Recognition of a DUF3782 domain-containing protein by an antibody Fv

The surface that the Fv covered on this DUF3782 domain-containing protein was made largely of strands and their adjoining loops, and it combined aliphatic side chains with acidic and basic groups. All structures and outcomes here were computed rather than measured, with each effect on binding estimated from a modelled complex.

Target sequence: MEPAVLRLFQEKGIDVKEVYPRARTKRQGFAMEIDILAVDDTELVLVECKSRLSKDDVDEFVEKLTRFKDSFPHYRNFKAYGSVAGIEINEGIDRYAYRQGLFVIKPSGEGVAIANDDDFQPTAW

Starting Fv: VH: QVQLVQSGAEVKKPGASVKVSCKASGYIFLAHAIHWVRQAPGQGLEWVGWIWPLLGLAFYAQKFRGRVTMTRDTSISTAYMELSRLRSDDTAVYYCARLPSSKDSPEDDSGPWGRGTLVTVSS VL: QAVLTQPPSVSGAPGQRVTISCTGSSSIDLDDYDVHWYQQLPGTAPKLLIYEDNKRPSGVPDRFSGSKSGTSASLAITGLQAEDEADYYCQSDGDQYNPVVFGGGTQLTVL

Folding the sequences together gives this model.
């Protein structure tokens, strides 16, 4: 039972209800794997998990986000958001992800928290 | 040195539950999924499920859904697998392991396995 | 239902080459997924032998090699030695119900 990731995004106004780890498609020419896909009826969040988050990791994930609806056409009419989750985030990379319109999930105490401030406006893909 | 140290052997009666622990050291516990794999006597390897410690997300093989729960305690870098309503055919060695993936390269540490925990279910 | 099929046993004499096959059921296209191989010596936990089809972790001798073509993968062992006598398992991705699948295992006997 993973209510924490649902709670994190619900507190940010994204009313996701279900979590799918390792969401995959094998469609020829469109193969894709998503670490965590959090979904409701109209919105979803892709979460990319890395132990050490680099600028290249963020850039690759943004490219994945731009291709997501081609790989998962059932979600074409959803508002799709992106998030990175990292234990070690290289200097300045959390700010870089913020500027790309991504949520940033970090360890906080015994759990996790979204590090983005209240002024953050996520990019829809 | 990456190590996975498992709790000791258990003897249980049918209908009971068992909880096996797997303490990780030598790497960042939150960063890598822990898989649980079992092996009945004289049989092959059977995947039970996995847990991602960072978010506490677990996913189970269909055969075990409804009977298995995977959890972790991040403060002591320990993963747990609990199997309920035990039957005699649950007798097996239960391993925790890191398996290769796009996010878990074995280049530096060979994809470690615990030594296994024998669970014996007998009346 | 995703299944990986291995021969139950293979044998070879010292110095020979043996191969162990791993074939996916119709629900598994091994071209789409990495195949990994494990060696299990008697009384011990499995050990990663080959990952991502053909890569060797540090410490695994180059007489162990992996290959993959179509729906089938193969582990080759050249220069067979007595200490290679073990069980060998392939592993790959499965389906949404069982995303990780092991083969049934192959017992290698060195004669």
């Amino acid at each position: 039972m993973e209510p924490a990731v649902l709670r994190l995004f619900q507190e940010k106004g994204i009313d996701v209800k279900e979590v799918y780890p390792r969401a995959r498609t094998k469609r020829q020419g469109f193969a894709m794997e998503i670490d965590i896909l959090a979904v409701d009826d109209t919105e979803l969040v892709l979460v990319e998990c890395k132990s050490r988050l680099s600028k290249d990791d963020v850039d690759e994930f943004v490219e994945k986000l731009t291709r997501f609806k081609d790989s998962f056409p059932h979600y074409r009419n959803f508002k799709a958001y992106g998030s990175v989750a990292g234990i070690e985030i290289n200097e300045g990379i959390d700010r870089y992800a913020y500027r790309q319109g991504l949520f940033v999930i970090k360890p906080s105490g015994e759990g996790v928290a979204i590090a983005n401030d209240d002024d953050f406006q996520p990019t829809a893909w | 040195q990456v190590q996975l140290v498992q709790s000791g052997a258990e003897v249980k009666k049918p209908g009971a539950s068992v909880k096996v622990s797997c303490k990780a050291s030598g790497y960042i516990f939150l960063a890598h999924a822990i898989h649980w794999v079992r092996q009945a006597p004289g049989q092959g390897l059977e995947w039970v499920g996995w847990i991602w410690p960072l978010l506490g997300l677990a996913f189970y093989a269909q055969k075990f859904r409804g009977r298995v729960t995977m959890t972790r305690d991040t403060s002591i870098s320990t993963a747990y697998m609990e199997l309920s309503r035990l039957r005699s055919d649950d007798t097996a060695v239960y391993y925790c392991a890191r398996l290769p993936s796009s996010k878990d390269s074995p280049e530096d540490d060979s994809g470690p396995w615990g030594r296994g925990t024998l669970v014996t279910v007998s009346s | 239902q995703a299944v990986l099929t291995q021969p139950p046993s293979v044998s070879g004499a010292p110095g020979q080459r043996v191969t162990i096959s791993c074939t996916g059921s119709s629900s598994i296209d091994l071209d789409d997924y990495d195949v990994h191989w494990y060696q299990q010596l008697p009384g011990t936990a499995p050990k990663l032998l080959i990952y991502e089809d053909n890569k060797r972790p540090s410490g695994v001798p180059d007489r162990f090699s992996g290959s993959k073509s179509g729906t089938s993968a193969s582990l080759a062992i050249t220069g067979l030695q007595a200490e290679d006598e073990a069980d060998y398992y392939c592993q790959s991705d499965g389906d949404q119900y069982n995303p990780v699948v092991f083969g049934g295992g192959t017992q290698l006997t060195v004669l």

Numbering runs sequentially along each chain, without an antibody scheme. Binder residues are marked heavy or light, and all others belong to the target.

In the starting model, heavy Leu30, Leu54, Leu55 and Leu57 together covered the target's nonpolar Val19, Ile36, Ala85, Ile87 and Val112. Heavy Lys103 paired with Asp35 and Glu48, while light Tyr33 lay against Lys26 and light Asp93 paired with Arg24. Each step was made on the best design so far, called the parent, and compared with it.

1. Heavy G56T/L57N/K103Y was predicted to be deleterious. The variant could not be placed reliably, so any explanation rests on the parent. Tyrosine could not replace the salt bridges from heavy Lys103 to Asp35 and Glu48, and asparagine was probably a poor substitute for heavy Leu57 against Val19 and Ile36. Heavy Gly56 had only grazed Met1.

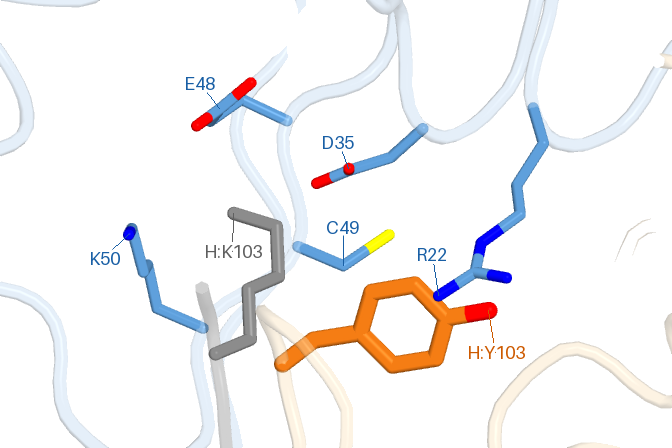
Heavy K103Y is shown near target Asp35, Glu48 and Lys50, with the old side chain gray, the new one orange and target residues blue. These views use one predicted model apiece and draw its polar contacts as dashes; the discussion ignores those that don't recur across predictions.

2. Heavy L30F/L54V with light D95N was neutral in prediction, and the parent was retained. Heavy Leu30 had touched Ile87, heavy Leu54 had covered Ala85, Ile87 and Val112, and light Asp95 had no stable partner. Both heavy positions stayed nonpolar, which may explain the tolerance, although the new pose was uncertain.

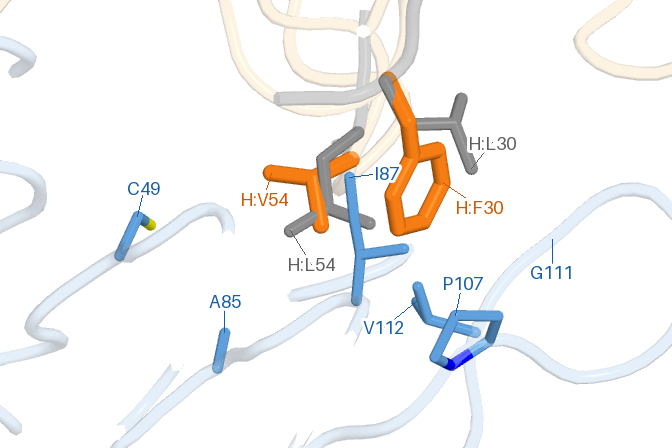
Heavy L30F/L54V is shown with target Ala85, Ile87 and Val112.

3. Heavy L54F with light Y33D/D93S was predicted to be beneficial and became the parent. In CDR-H2, heavy Phe54 kept the leucine's partners and also reached Gly86, Lys106 and Pro107. Light Asp33 exchanged packing on Lys26 for salt bridges to Arg24 and Lys26, while light Ser93 replaced a salt bridge with hydrogen bonds to Arg22 and Arg24. Broader packing and the relocated charge plausibly outweighed the contacts lost from heavy Ala31 to Ser51 and heavy Leu55 to Ile36, but no edit was tested alone.

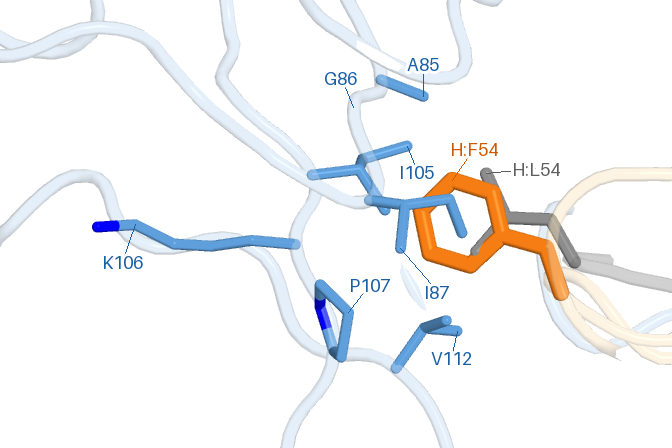
Heavy L54F is shown with target Ala85, Gly86, Ile87, Lys106, Pro107 and Val112.

4. For heavy A58P with light S93G, the prediction was deleterious. Glycine removed the light-chain hydroxyl near Arg22 and Arg24. Heavy Ala58 had made no lasting contact, but proline may have strained CDR-H2. No dependable pose emerged to distinguish these possibilities.

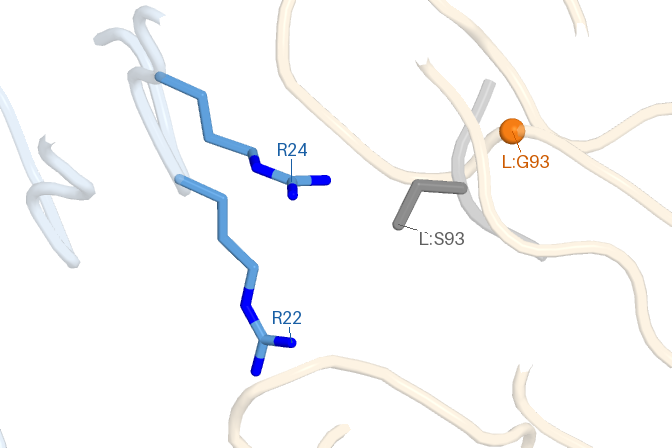
Light S93G is shown with target Arg22 and Arg24.

5. Heavy F54V/F59M was predicted to be strongly deleterious. It removed one ring from the patch around Ile87 and another from Pro21. The binding mode was unresolved, but a short valine and a flexible methionine probably covered these surfaces less well.

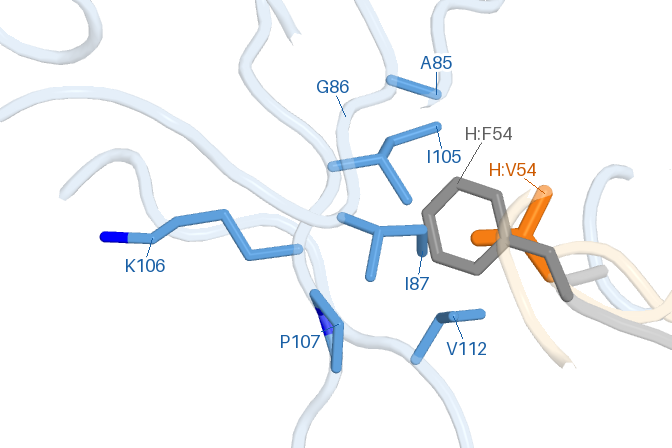
Heavy F54V is shown with target Ala85, Ile87, Pro107 and Val112.

6. Heavy L30Y/L57K with light S93R had a strongly deleterious predicted effect. Lysine brought charge to where heavy Leu57 had met Pro3, Val19 and Ile36, and light Arg93 would have faced the like charges of Arg22 and Arg24. Heavy Tyr30 added bulk beside Ile87. Without a reliable model, these mismatches remained inferences.

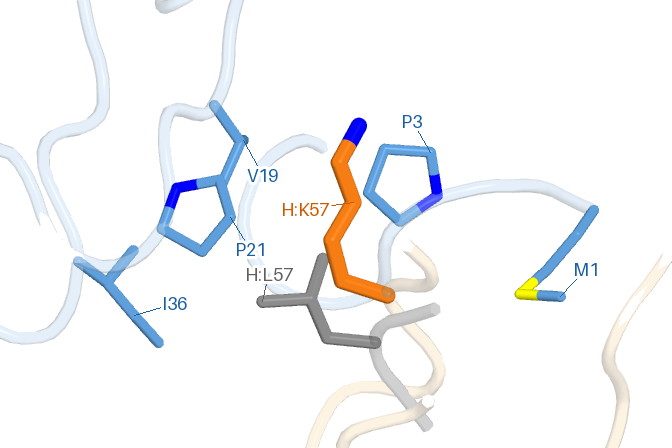
Heavy L57K is shown with target Pro3, Val19 and Ile36.

7. The prediction for heavy W50L/W52N/F54Q was strongly deleterious. The original aromatic residues had rested on Pro21, Cys49 and the Ile87 patch, respectively. Smaller and mostly polar replacements presumably dismantled that packing, though their positions could not be established.

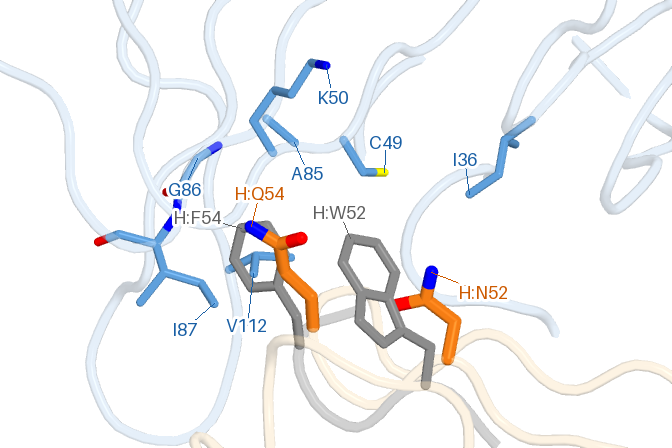
Heavy W52N/F54Q is shown with target Cys49, Ala85, Ile87 and Val112.

8. Light D29N/D33F/S93E was predicted to be deleterious. Phenylalanine removed the carboxylate paired with Arg24 and Lys26, and asparagine neutralized another at the fringe of Lys26. A glutamate in place of the hydrogen-bonding light Ser93 apparently did not compensate, although the geometry was uncertain.

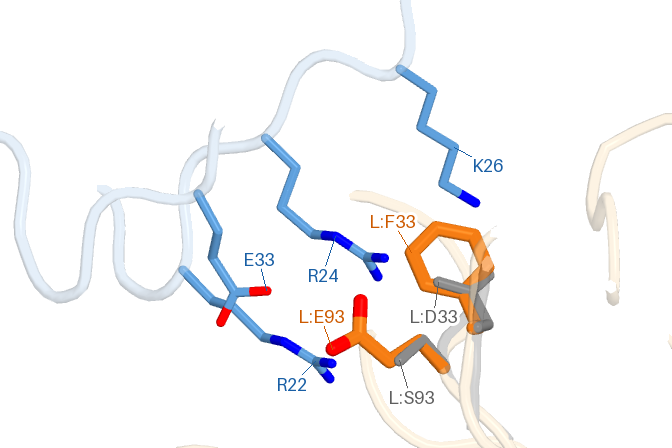
Light D33F/S93E, laid onto the parent's pose, is shown with target Arg22, Arg24 and Lys26.

9. Heavy W52F/G56D with light Q96R was predicted to be strongly beneficial, and all three edits were carried forward. Light Arg96 packed against Tyr20 and hydrogen-bonded to it, whereas the glutamine had lacked a regular partner. Heavy Phe52 preserved the contact with Cys49, and heavy position 56 remained unengaged. In the framework, heavy Arg72 and Thr74 gained hydrogen bonds to Glu110, while heavy Phe54 lost Lys106. This suggested a small resettling of the Fv that could not be assigned to any one edit.

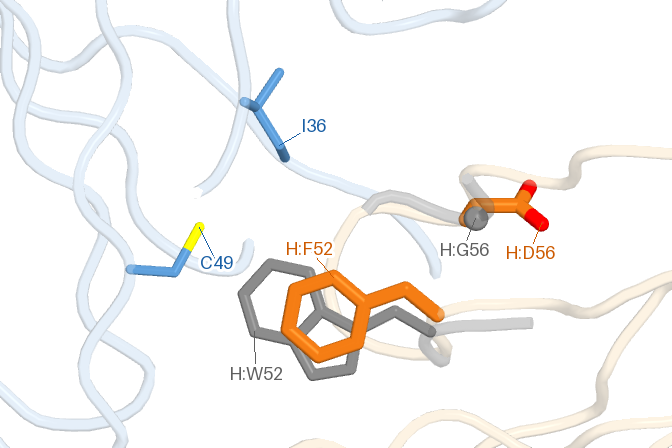
Heavy W52F/G56D is shown with target Ile36 and Cys49.

10. Heavy D104Y with light D33F was computed to be strongly deleterious. Light Phe33 still touched Arg24 but could not form the aspartate's salt bridge, a likely cost. Neither residue at heavy position 104 held on to the target. Elsewhere, heavy Phe54 regained Lys106 and heavy Thr74 lost its backbone hydrogen bond to Glu110.

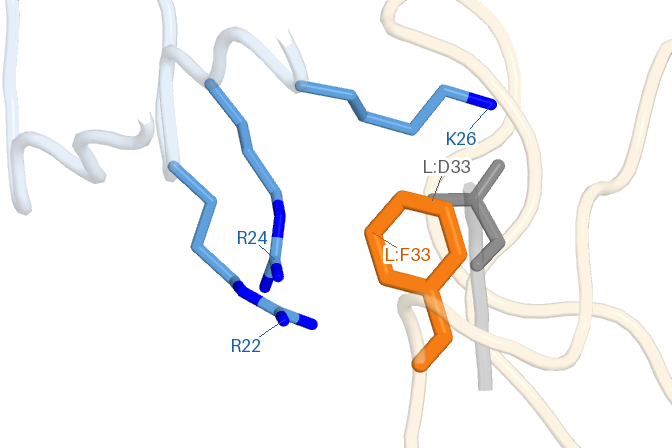
Light D33F is shown with target Arg22, Arg24 and Lys26.

11. Combining heavy F54L with light D33F/R96Q gave a strongly deleterious prediction. The ring on the Ile87 patch, an acid beside Arg24 and the arginine on Tyr20 were removed together. Each loss may have contributed, and no trustworthy pose was obtained.

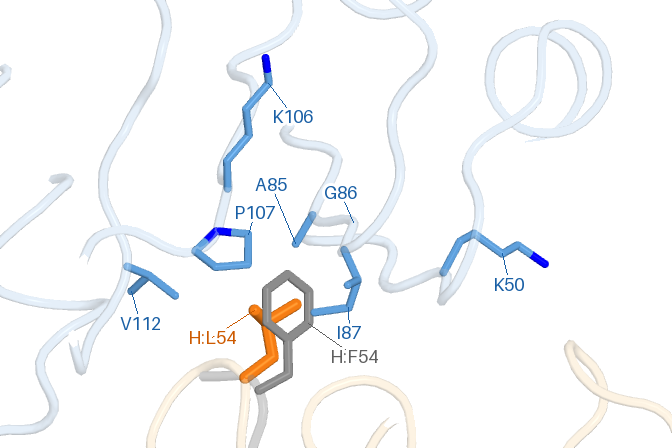
Heavy F54L is shown with target Ala85, Ile87, Pro107 and Val112.

12. Heavy K103R with light D33Y was predicted to be strongly deleterious. In CDR-H3, arginine kept the salt bridge to Asp35 but lost the one to Glu48 and the hydrogen bond to the Cys49 backbone, suggesting that its broad tip fitted less well than lysine's compact one. Light Tyr33 packed and hydrogen-bonded with Arg24 without pairing its charge. Hydrogen bonds from heavy Thr74 to Glu110 and from the light Asp32 backbone to Arg24 also disappeared.

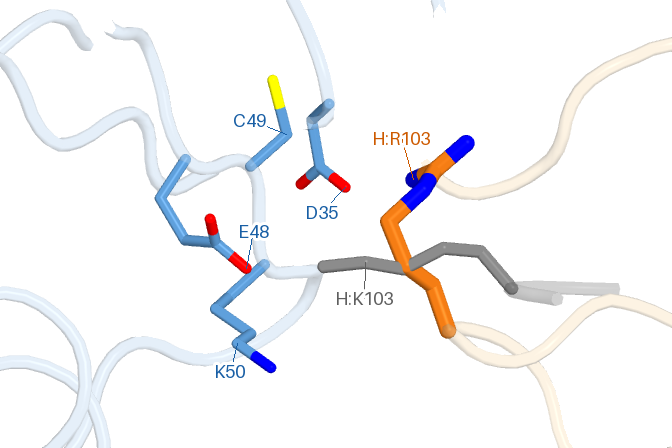
Heavy K103R is shown with target Asp35, Glu48, Cys49 and Lys50.

13. Heavy A33D with light S93D was beneficial in prediction and supplied the next parent. Light position 93 returned to aspartate, trading a hydrogen bond to Arg22 for a salt bridge to Arg24, which light Asp33 also engaged. Heavy Trp50 gained Arg22, and the light Asp32 backbone released Arg24. Added charge pairing was a plausible cause, though heavy Asp33, which like the alanine had no persistent contact, might have acted indirectly.

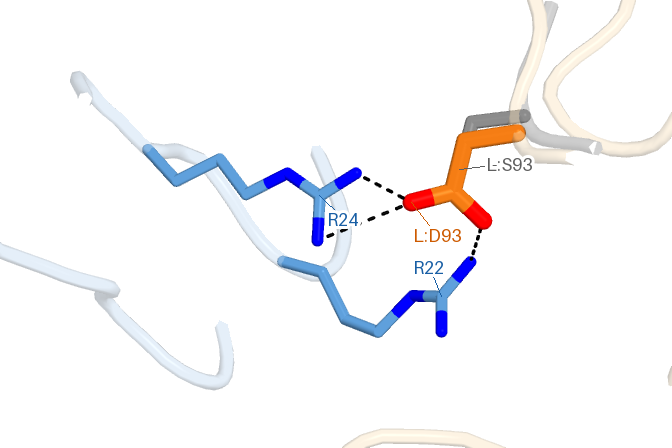
Light S93D is shown with target Arg22 and Arg24.

14. Heavy D104Y/S105D with light D33F was predicted to be deleterious. Heavy Tyr104 made a new contact with Cys49, while heavy position 105 stayed unengaged. The added packing apparently failed to offset the change at light position 33, where the salt bridge to Arg24 again gave way to simple contact.

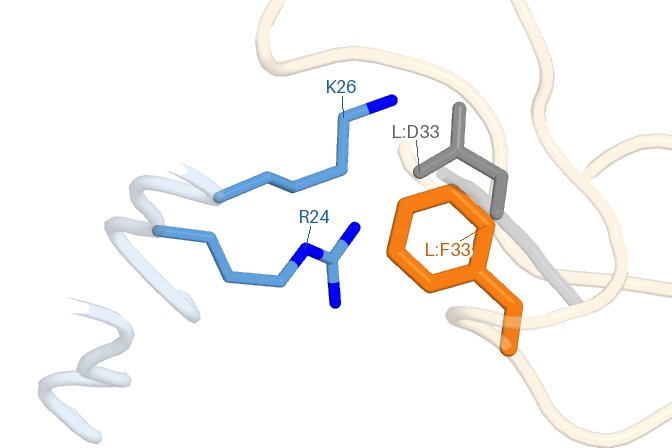
Light D33F is shown with target Arg24 and Lys26.

15. For heavy F54D/L55F with light D32W, the computed effect was strongly deleterious. Burying heavy Asp54 against the nonpolar Ile87 patch would probably be costly. Larger rings might also have crowded Val112 and Lys26, the respective partners of heavy Leu55 and light Asp32, but the model was too uncertain to show this.

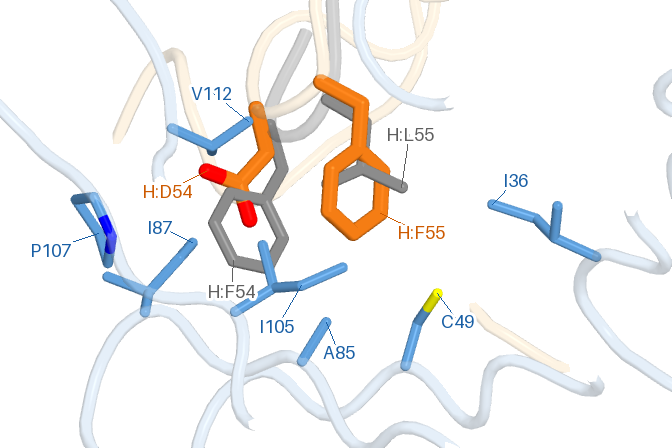
Heavy F54D/L55F is shown with target Ile36, Ala85, Ile87 and Val112.

16. Heavy E107D with light D31E was predicted to be neutral and was not adopted. Both edits conserved charge at positions with no sustained target contact before or after, consistent with the lack of effect.

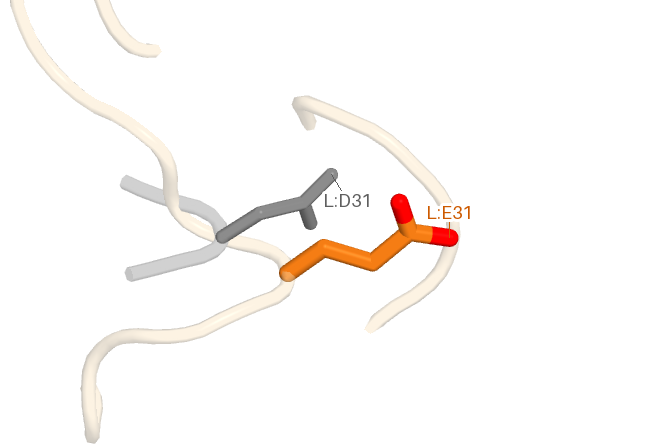
Light D31E is shown with no target residue near enough to be drawn.

17. Heavy F52Y/L55I/S101G had a neutral predicted effect, leaving the parent in place. Heavy Tyr52 stayed on Cys49, and heavy Ile55 met Ile36 and Cys49 instead of Val112. Heavy position 101 still only brushed Arg22. The new packing may have balanced the contacts lost from heavy Trp50 to Arg22 and heavy Ser102 to target Glu33.

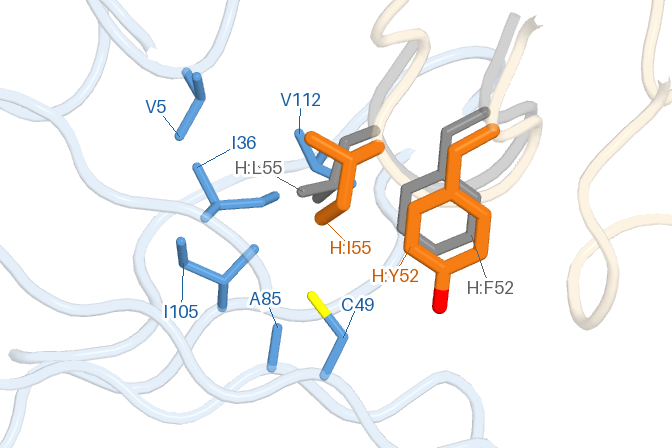
Heavy F52Y/L55I is shown with target Ile36, Cys49 and Val112.

The best design was that of step 13, which was predicted to bind far better than the start. It carried heavy A33D/W52F/L54F/G56D and light Y33D/Q96R, and its interface was modelled with confidence.

Final Fv: VH: QVQLVQSGAEVKKPGASVKVSCKASGYIFLAHDIHWVRQAPGQGLEWVGWIFPFLDLAFYAQKFRGRVTMTRDTSISTAYMELSRLRSDDTAVYYCARLPSSKDSPEDDSGPWGRGTLVTVSS VL: QAVLTQPPSVSGAPGQRVTISCTGSSSIDLDDDDVHWYQQLPGTAPKLLIYEDNKRPSGVPDRFSGSKSGTSASLAITGLQAEDEADYYCQSDGDRYNPVVFGGGTQLTVL

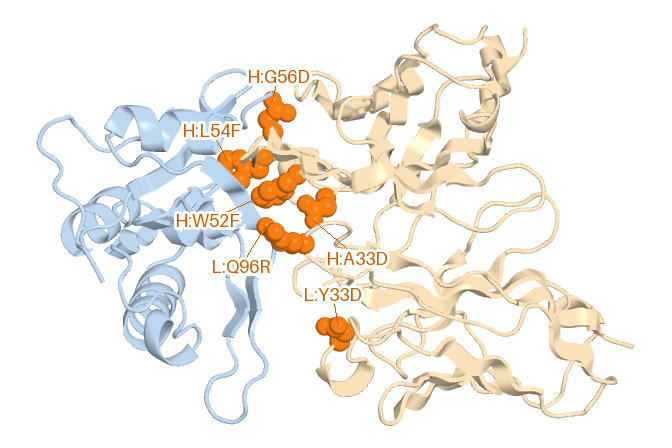
The final complex is shown with the target pale blue, the binder pale orange and the side chains that differ from the start as orange spheres.

On the target's nonpolar surface, the predictions favored hydrophobic side chains from CDR-H2: phenylalanine at heavy 54 over Ala85, Ile87, Pro107 and Val112, leucine at heavy 57 against Val19 and Ile36, and aromatic rings at heavy 50, 52 and 59. At the charged sites, they favored lysine at heavy 103 beside Asp35, and aspartates at light 33 and 93 around Arg24. Heavy Arg72 and Thr74 extended the interface to Glu110. Light Arg96 accompanied the largest gain, although its Tyr20 contact was not evident in the final model.

Because edits always came in groups, the cautions are also inferences. The predictions disfavored designs with polar or charged residues at heavy 54 or 57, a replacement for heavy Lys103 (even arginine), a ring at light 33, or glycine, arginine or glutamate at light 93. They tolerated some exchanges among similar hydrophobic residues, and swaps between acids away from the contact surface.